The starting design was an antibody Fv modelled against a largely helical surface of a Pantoea protein from the YmgB/AriR family of biofilm development regulators.

Target: MQQTLITSEYEMSAFLQAFDERYDDEKRVLSEAVVFLLARSGRASRKAILLYLIAELEGTQDVIRLNVLRSCLELVTRPADYTDN

Starting design: VH: QVHLVQSGAEVKKPGASVKVSCKASGYISSLYEIHWVRQAPGQRLEWMGWIIPALDDTRYSQKFQDRVTITRDTSASTAYMELSSLRSEDTAVYYCALAEIIRFSVVISIWGQGTMVTVSS VL: DIVMTQSPDSLAVSLGERATINCKSSQNLFYSSTNKNLLAWYQQKPGQPPKLLFYWASTRYSGVPDRFSGSGSGTDFTLTISSLQAEDVAVYYCHQELSSPYTFGGGTKVEIK

Predicted structure:
């Protein structure tokens, strides 16, 4: 995964557009993470997004949300040239 | 359980600086904030700033930003708050507090025991 | 700064009776990104640090007795102790977490009548 640094809503939109439309639930979670980090820190790095997702994973008991969070982690850590069919 | 243990009470003269430590022990989430909040005798709680230790990211109350520095030592699970140019009005109990990330918001949940700082000539 | 105003400043309540504490913010505390009111309640006993009771105005923190309840939205919030116990004698603070600086109310001292 290439280095990600998001500092605006435009960059957030571009980040999310890199993921296939089948990942709507994951995109919603990633969008929420980036919005939180932008509001809190003024920026959302790949490291910050990963730490946020792990913290959410540690704090959730909902199996459906757990599965979405694990999928989000996979999406954020995959190689930059990865493609789904 | 997470516990926050602060350094001991301090007596300072006007114009000096004080550095208070806050050591976290127990299980801690991968992303959390350490907040610093003070309480002068008989007064309300007053927020001073926070640090995200994992990111070394800080935010200060505008009232204190010229005099306060919040730092961390991740290897020791410890945060520090340094307040410079002390005045008698800075006499207070200084708390560190852990803020948890709960569903897209930050909630101060666990507080240290407090550190009394007395500024007198 | 968001000004947090509590009423009353002090409250004397008989054991087993209801205690009601009000908090008013100078700005709406509703955070549209999460649909939550970013208000918390803390209990502080003499010589002790604050303890969290409620966050998001009405969400009970782990270990808080059922006799406590939090309610309200926007700018008006209420902490209620349905049946006051001796151990509930404390100062209660509301706290906003919407915008820096994250301000506290002036406190409400609850005593046994």
């Amino acid at each position: 995964m290439q280095q990600t640094l998001i500092t605006s809503e435009y960059e957030m939109s571009a980040f999310l557009q890199a993921f296939d439309e089948r990942y709507d639930d994951e995109k919603r979670v990633l969008s929420e993470a980036v919005v939180f980090l932008l509001a809190r820190s003024g920026r959302a790095s790949r490291k910050a997004i990963l730490l946020y997702l792990i913290a959410e994973l540690e704090g959730t008991q909902d199996v459906i949300r757990l599965n979405v969070l694990r999928s989000c982690l996979e999406l954020v850590t995959r190689p930059a040239d990865y493609t789904d069919n | 359980q997470v516990h926050l243990v602060q350094s001991g009470a301090e007596v300072k003269k006007p114009g000096a600086s004080v550095k208070v430590s806050c050591k976290a022990s127990g299980y801690i989430s991968s992303l959390y904030e350490i907040h610093w909040v003070r309480q002068a005798p008989g007064q309300r709680l007053e927020w001073m700033g926070w640090i995200i230790p994992a990111l070394d990211d800080t935010r200060y109350s505008q009232k204190f930003q010229d005099r306060v520095t919040i730092t961390r030592d991740t290897s020791a699970s410890t945060a520090y708050m340094e307040l410079s140019s002390l005045r008698s009005e800075d006499t207070a109990v200084y708390y560190c507090a852990l803020a948890e990330i709960i569903r897209f918001s930050v909630v101060i949940s666990i507080w240290g025991q407090g550190t009394m700082v007395t500024v007198s000539s | 700064d968001i000004v947090m105003t509590q009423s009353p400043d002090s409250l004397a309540v008989s054991l087993g009776e209801r205690a009601t504490i009000n908090c008013k913010s100078s700005q709406n505390l509703f955070y549209s990104s999460t649909n939550k009111n970013l208000l918390a309640w803390y209990q502080q006993k003499p010589g002790q640090p604050p303890k969290l009771l409620f966050y998001w105005a009405s969400t009970r923190y782990s270990g808080v007795p059922d006799r406590f309840s939090g309610s309200g939205s926007g700018t008006d919030f209420t902490l209620t102790i349905s049946s006051l116990q001796a151990e509930d004698v404390a100062v209660y603070y509301c706290h906003q977490e919407l915008s820096s600086p994250y301000t506290f109310g002036g406190g409400t001292k609850v005593e046994i009548k």

Numbering runs sequentially along each chain, and binder residues are marked VH or VL. VH made nearly all the contacts: CDR-H1 lay along the target from Leu51 to Glu58, CDR-H2 reached Arg40, Ser41, Lys47 and Ala48, and CDR-H3 covered Phe36 and Tyr52. Target Arg40 also formed a salt bridge with VH Glu33 and a hydrogen bond with VL Tyr102.

Each replacement was made on the best design so far, called the baseline. All structures and binding changes were computed predictions, not measurements.

## Design 1: VH Val106 to Ile

VH Val106, in CDR-H3, rested against target Phe36 and Arg40. Its replacement with Ile was a predicted loss for binding. Ile kept both contacts, and VL Tyr102 gained packing against target Arg40, so the contacts did not explain the loss.

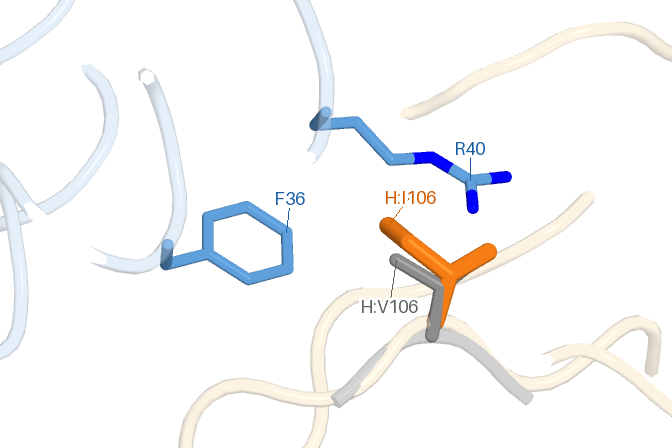
VH Val106 to Ile beside target Phe36 and Arg40, with the old side chain gray, the new one orange and target residues blue. Here and below, any dashes link polar atoms that lie close in one sampled model; some don't hold up in repeat predictions, and the text doesn't count them.

## Design 2: VH Leu55 to Ser

In CDR-H2, VH Leu55 lay against target Lys47 and Ala48. Ser here was predicted to make the Fv bind far worse. The complex could not be modelled with confidence, but a small polar side chain plausibly gave up needed hydrophobic packing.

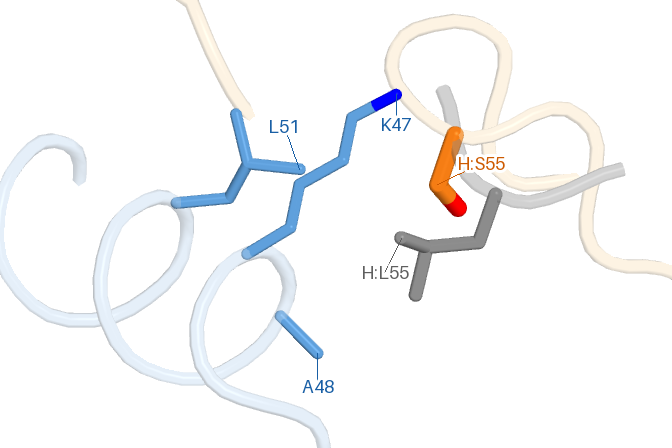
VH Leu55 to Ser, with target Lys47, Ala48 and Leu51.

## Design 3: VH Ser30 to Ala

VH Ser30, in CDR-H1, hydrogen-bonded to the target backbone at Leu51 and Ala55 and touched Ile54. The binder with Ala was expected to bind more avidly than the baseline, and took its place. Ala kept the contact with target Ile54, and its backbone hydrogen-bonded to Glu58. A methyl group may have suited this spot better than a hydroxyl, since a helix largely satisfies its own backbone hydrogen bonds.

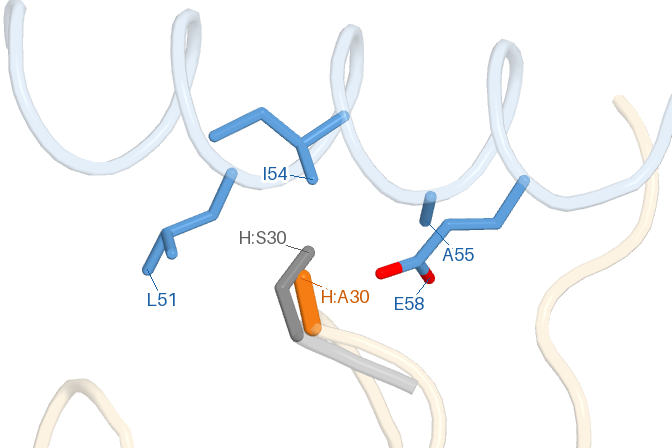
VH Ser30 to Ala, with target Leu51, Ile54, Ala55 and Glu58.

## Design 4: VH Leu55 to Phe

In the new baseline, VH Leu55 touched target Lys47, Ala48 and Leu51. Phe was a large computed loss for binding. The ring met target Ala48 and Leu51 but not Lys47, while VH Tyr27 gained packing against target Glu58. Hydrophobicity alone was apparently insufficient, and the size and branched shape of Leu probably mattered too.

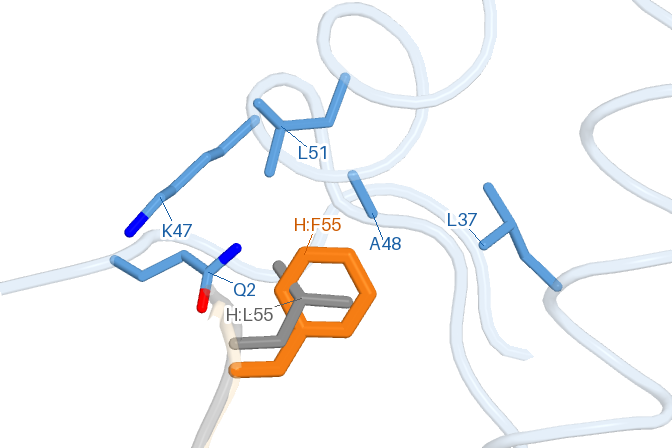
VH Leu55 to Phe, with target Leu37, Lys47, Ala48 and Leu51.

## Design 5: VH Leu31 to Asp

VH Leu31, in CDR-H1, sat against target Leu51 and Tyr52. Asp made the modelled binding worse. It touched both residues and target Ala55, and new packing appeared elsewhere, but VH Tyr27 and VH Ala30 lost their hydrogen bonds to target Glu58, and VH Ala30 left target Ile54. A charge on this nonpolar patch likely unsettled the loop.

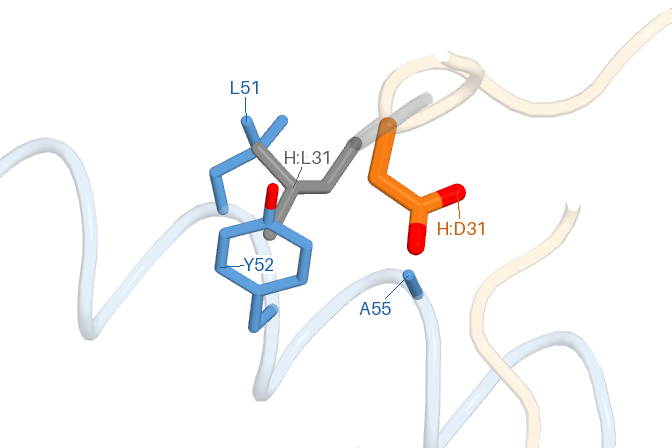
VH Leu31 to Asp, with target Leu51, Tyr52 and Ala55.

## Design 6: VH Tyr27 to Phe

VH Tyr27, also in CDR-H1, hydrogen-bonded to target Glu58. With Phe, the binder was expected to bind about as avidly as the baseline, so Tyr stayed. Lacking the hydroxyl, Phe made no lasting contact, which suggested that the hydrogen bond contributed little.

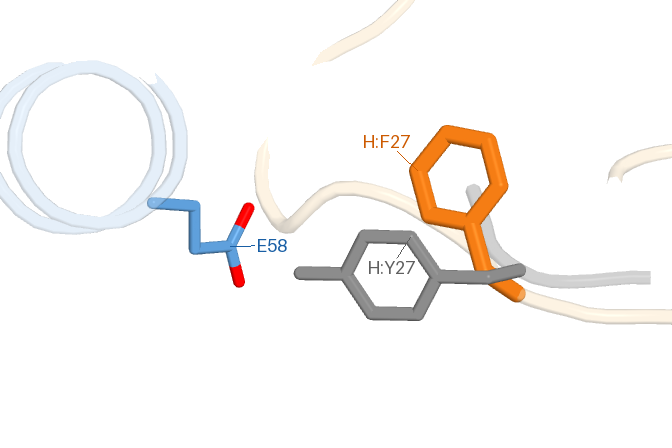
VH Tyr27 to Phe, with target Glu58.

## Design 7: VH Ile101 to Gly

VH Ile101, in CDR-H3, leaned on target Phe36. Its replacement with Gly was a predicted loss for binding. Gly held no stable contact, and VH Phe104 parted from target Glu32. VH Ile102 now reached target Tyr52 and Ala55, but this apparently did not compensate for the missing hydrophobic side chain.

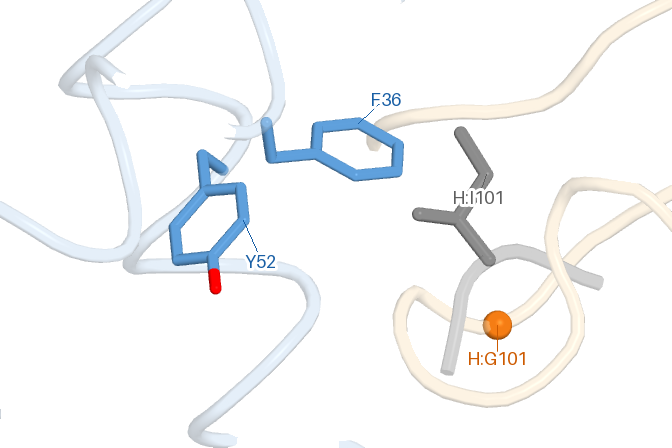
VH Ile101 to Gly, with target Phe36 and Tyr52.

## Design 8: VH Val106 to Gly

Gly removed the side chain with which VH Val106 met target Phe36 and Arg40. This was computed to make the Fv bind worse. A backbone hydrogen bond to target Arg40 replaced the packing, and other CDR-H3 contacts shifted. Since Ile had also fared worse, the site seemed to favor a side chain about the size of Val.

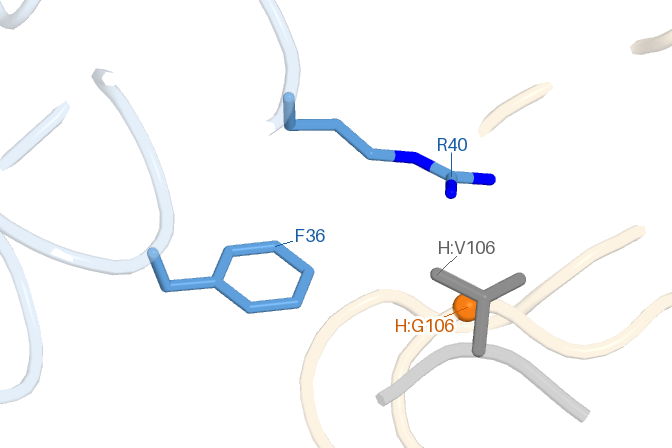
VH Val106 to Gly, with target Phe36 and Arg40.

## Design 9: VH Ala30 to Phe

VH Ala30 touched target Ile54 and made a backbone hydrogen bond to Glu58. The binder with Phe was expected to bind far less avidly than the baseline. No reliable placement emerged, so the new contacts were unknown. The ring was probably too large for a position so close to the helix.

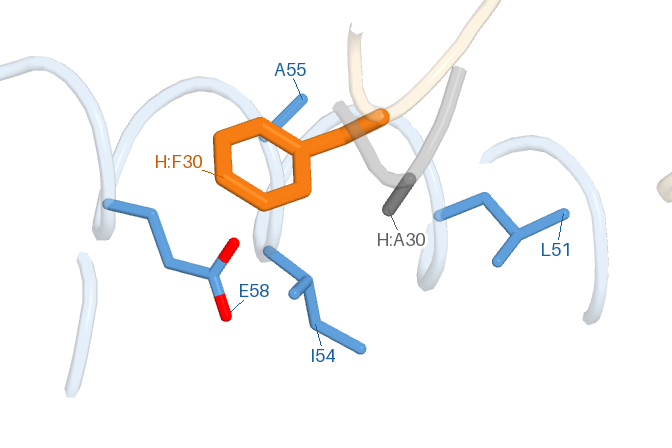
VH Ala30 to Phe, with target Leu51, Ile54, Ala55 and Glu58.

## Design 10: VH Ala54 to Glu

VH Ala54, in CDR-H2, hydrogen-bonded through its backbone to target Lys47. Glu was a predicted gain for binding and was carried forward. It kept that bond and added packing against target Leu51. No salt bridge appeared, so the benefit may have come from the longer side chain covering nonpolar surface.

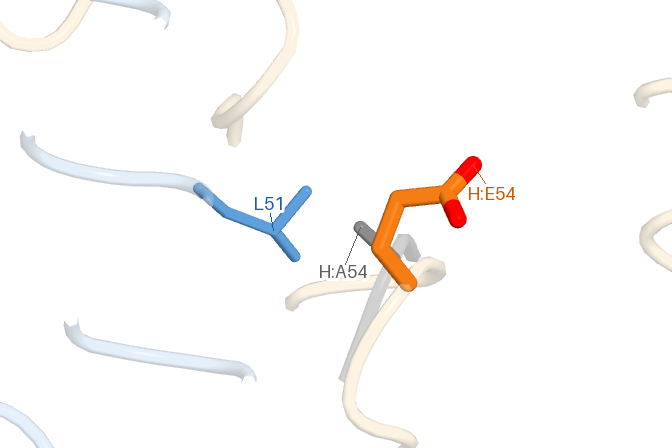
VH Ala54 to Glu, with target Leu51.

## Design 11: VL Ser33 to Tyr

VL Ser33, in CDR-L1, had no consistent contact with the target. Tyr left modelled binding about the same and was not kept. It reached target Val35, a contact that was perhaps too peripheral to matter.

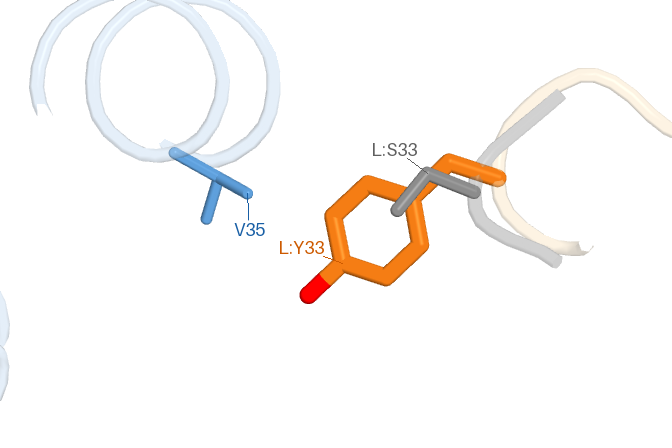
VL Ser33 to Tyr, with target Val35.

## Design 12: VH Phe104 to Gly

VH Phe104, in CDR-H3, lay against target Glu32, Phe36 and Tyr52, with a backbone hydrogen bond to Tyr52. The binder with Gly was expected to bind more avidly, and became the baseline. Only the hydrogen bond remained at this position, and VH Leu55 lost contact with target Leu51. The contacts did not explain the gain, though Gly might have let the loop make that bond with less strain.

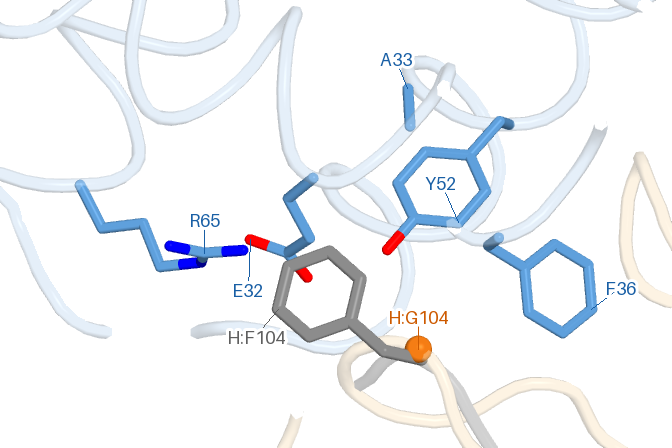
VH Phe104 to Gly, with target Glu32, Ala33, Phe36, Tyr52 and Arg65.

## Design 13: VL Ser33 to Tyr

The same CDR-L1 replacement was tried on the new baseline, where VL Ser33 just grazed target Val35. It was again roughly neutral for predicted binding, and Ser stayed. Tyr made fuller contact with target Val35, further suggesting that this spot offered little.

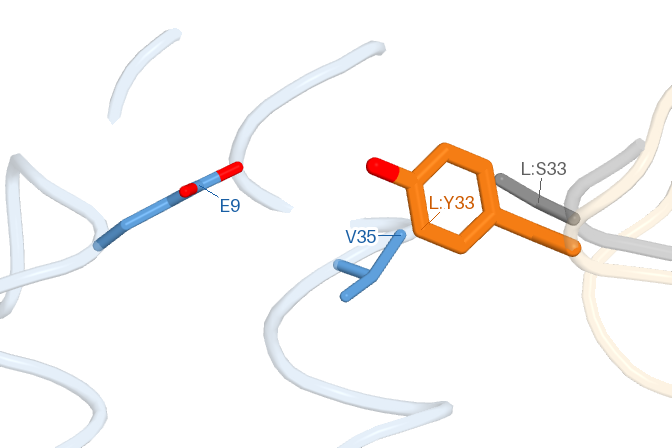
VL Ser33 to Tyr, with target Glu9 and Val35.

## Design 14: VH Glu100 to Ile

VH Glu100 lay in CDR-H3 but made no persistent target contact. With Ile, the Fv was predicted to bind much as before, and the baseline stood. Ile did not engage the target either, which probably explained why losing the charge mattered little.

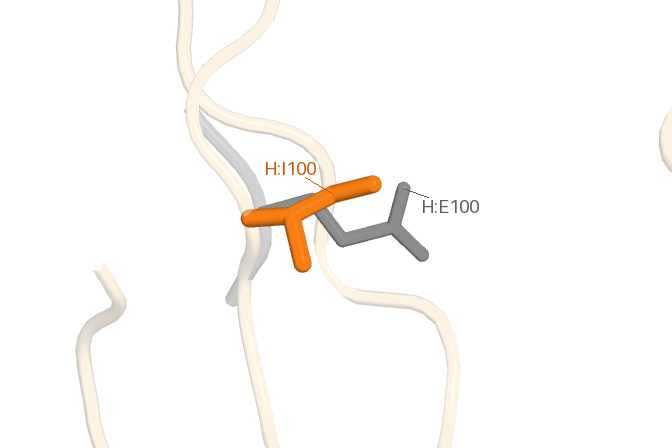
VH Glu100 to Ile, with no target residue near enough to show.

## Design 15: VH Ile102 to Tyr

VH Ile102, in CDR-H3, only brushed target Glu56. The binder with Tyr was expected to bind about as avidly as the baseline, so Ile was retained. Tyr lay against target Glu56 and Gly59 and hydrogen-bonded to the latter's backbone, while VH Ala30 lost contact with target Ala55. These changes may have offset each other.

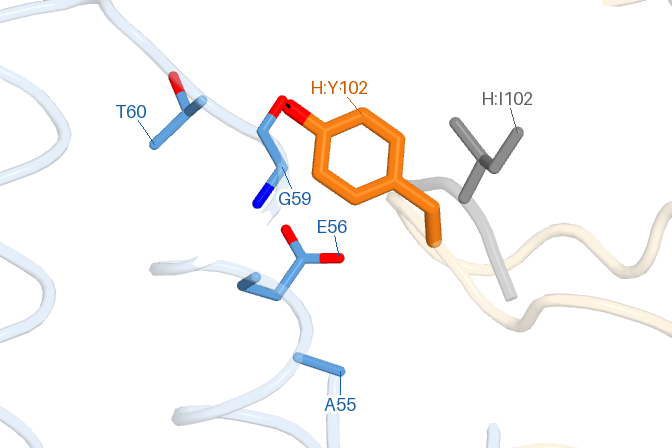
VH Ile102 to Tyr, with target Ala55, Glu56, Gly59 and Thr60.

## The final design and the target's preferences

The best design was Design 12, which combined VH Ser30 to Ala, VH Ala54 to Glu and VH Phe104 to Gly. Its interface was modelled with confidence, and its predicted binding was far better than that of the starting design.

Final design: VH: QVHLVQSGAEVKKPGASVKVSCKASGYISALYEIHWVRQAPGQRLEWMGWIIPELDDTRYSQKFQDRVTITRDTSASTAYMELSSLRSEDTAVYYCALAEIIRGSVVISIWGQGTMVTVSS VL: DIVMTQSPDSLAVSLGERATINCKSSQNLFYSSTNKNLLAWYQQKPGQPPKLLFYWASTRYSGVPDRFSGSGSGTDFTLTISSLQAEDVAVYYCHQELSSPYTFGGGTKVEIK

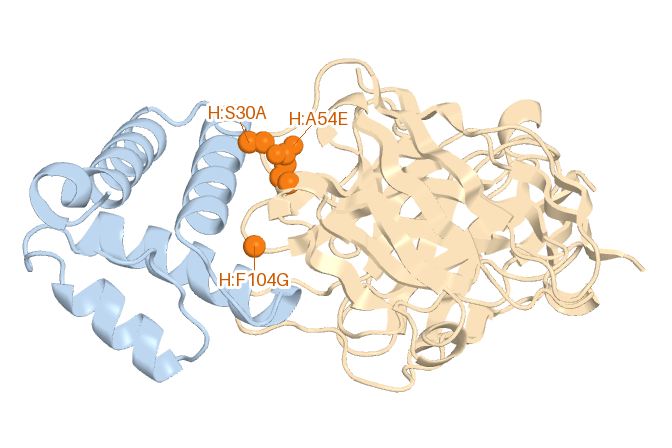
The final complex, with the target pale blue, the binder pale orange and side chains that differ from the start as orange spheres.

The predictions favored medium-sized aliphatic side chains on the target's helices: VH Leu31 on Leu51 and Tyr52, VH Leu55 on Lys47 and Ala48, and VH Ile101 and VH Val106 on Phe36. They also favored Ala at VH 30, Glu at VH 54 reaching target Leu51, and Gly over Phe at VH 104. Around target Arg40, Ser41 and Arg43, a largely polar network involved VH Glu33, Trp50, Asp57 and Arg59 and VL Tyr102, although no replacement tested its importance.

The predictions disfavored bulky rings at VH 30 and 55, Asp at VH 31, Ser at VH 55, Gly at VH 101 or 106, and even the extra carbon of Ile at VH 106. Added contacts at target Val35 or Gly59 brought no clear computed benefit, so a close fit on the central patch appeared to count for more than a wider footprint.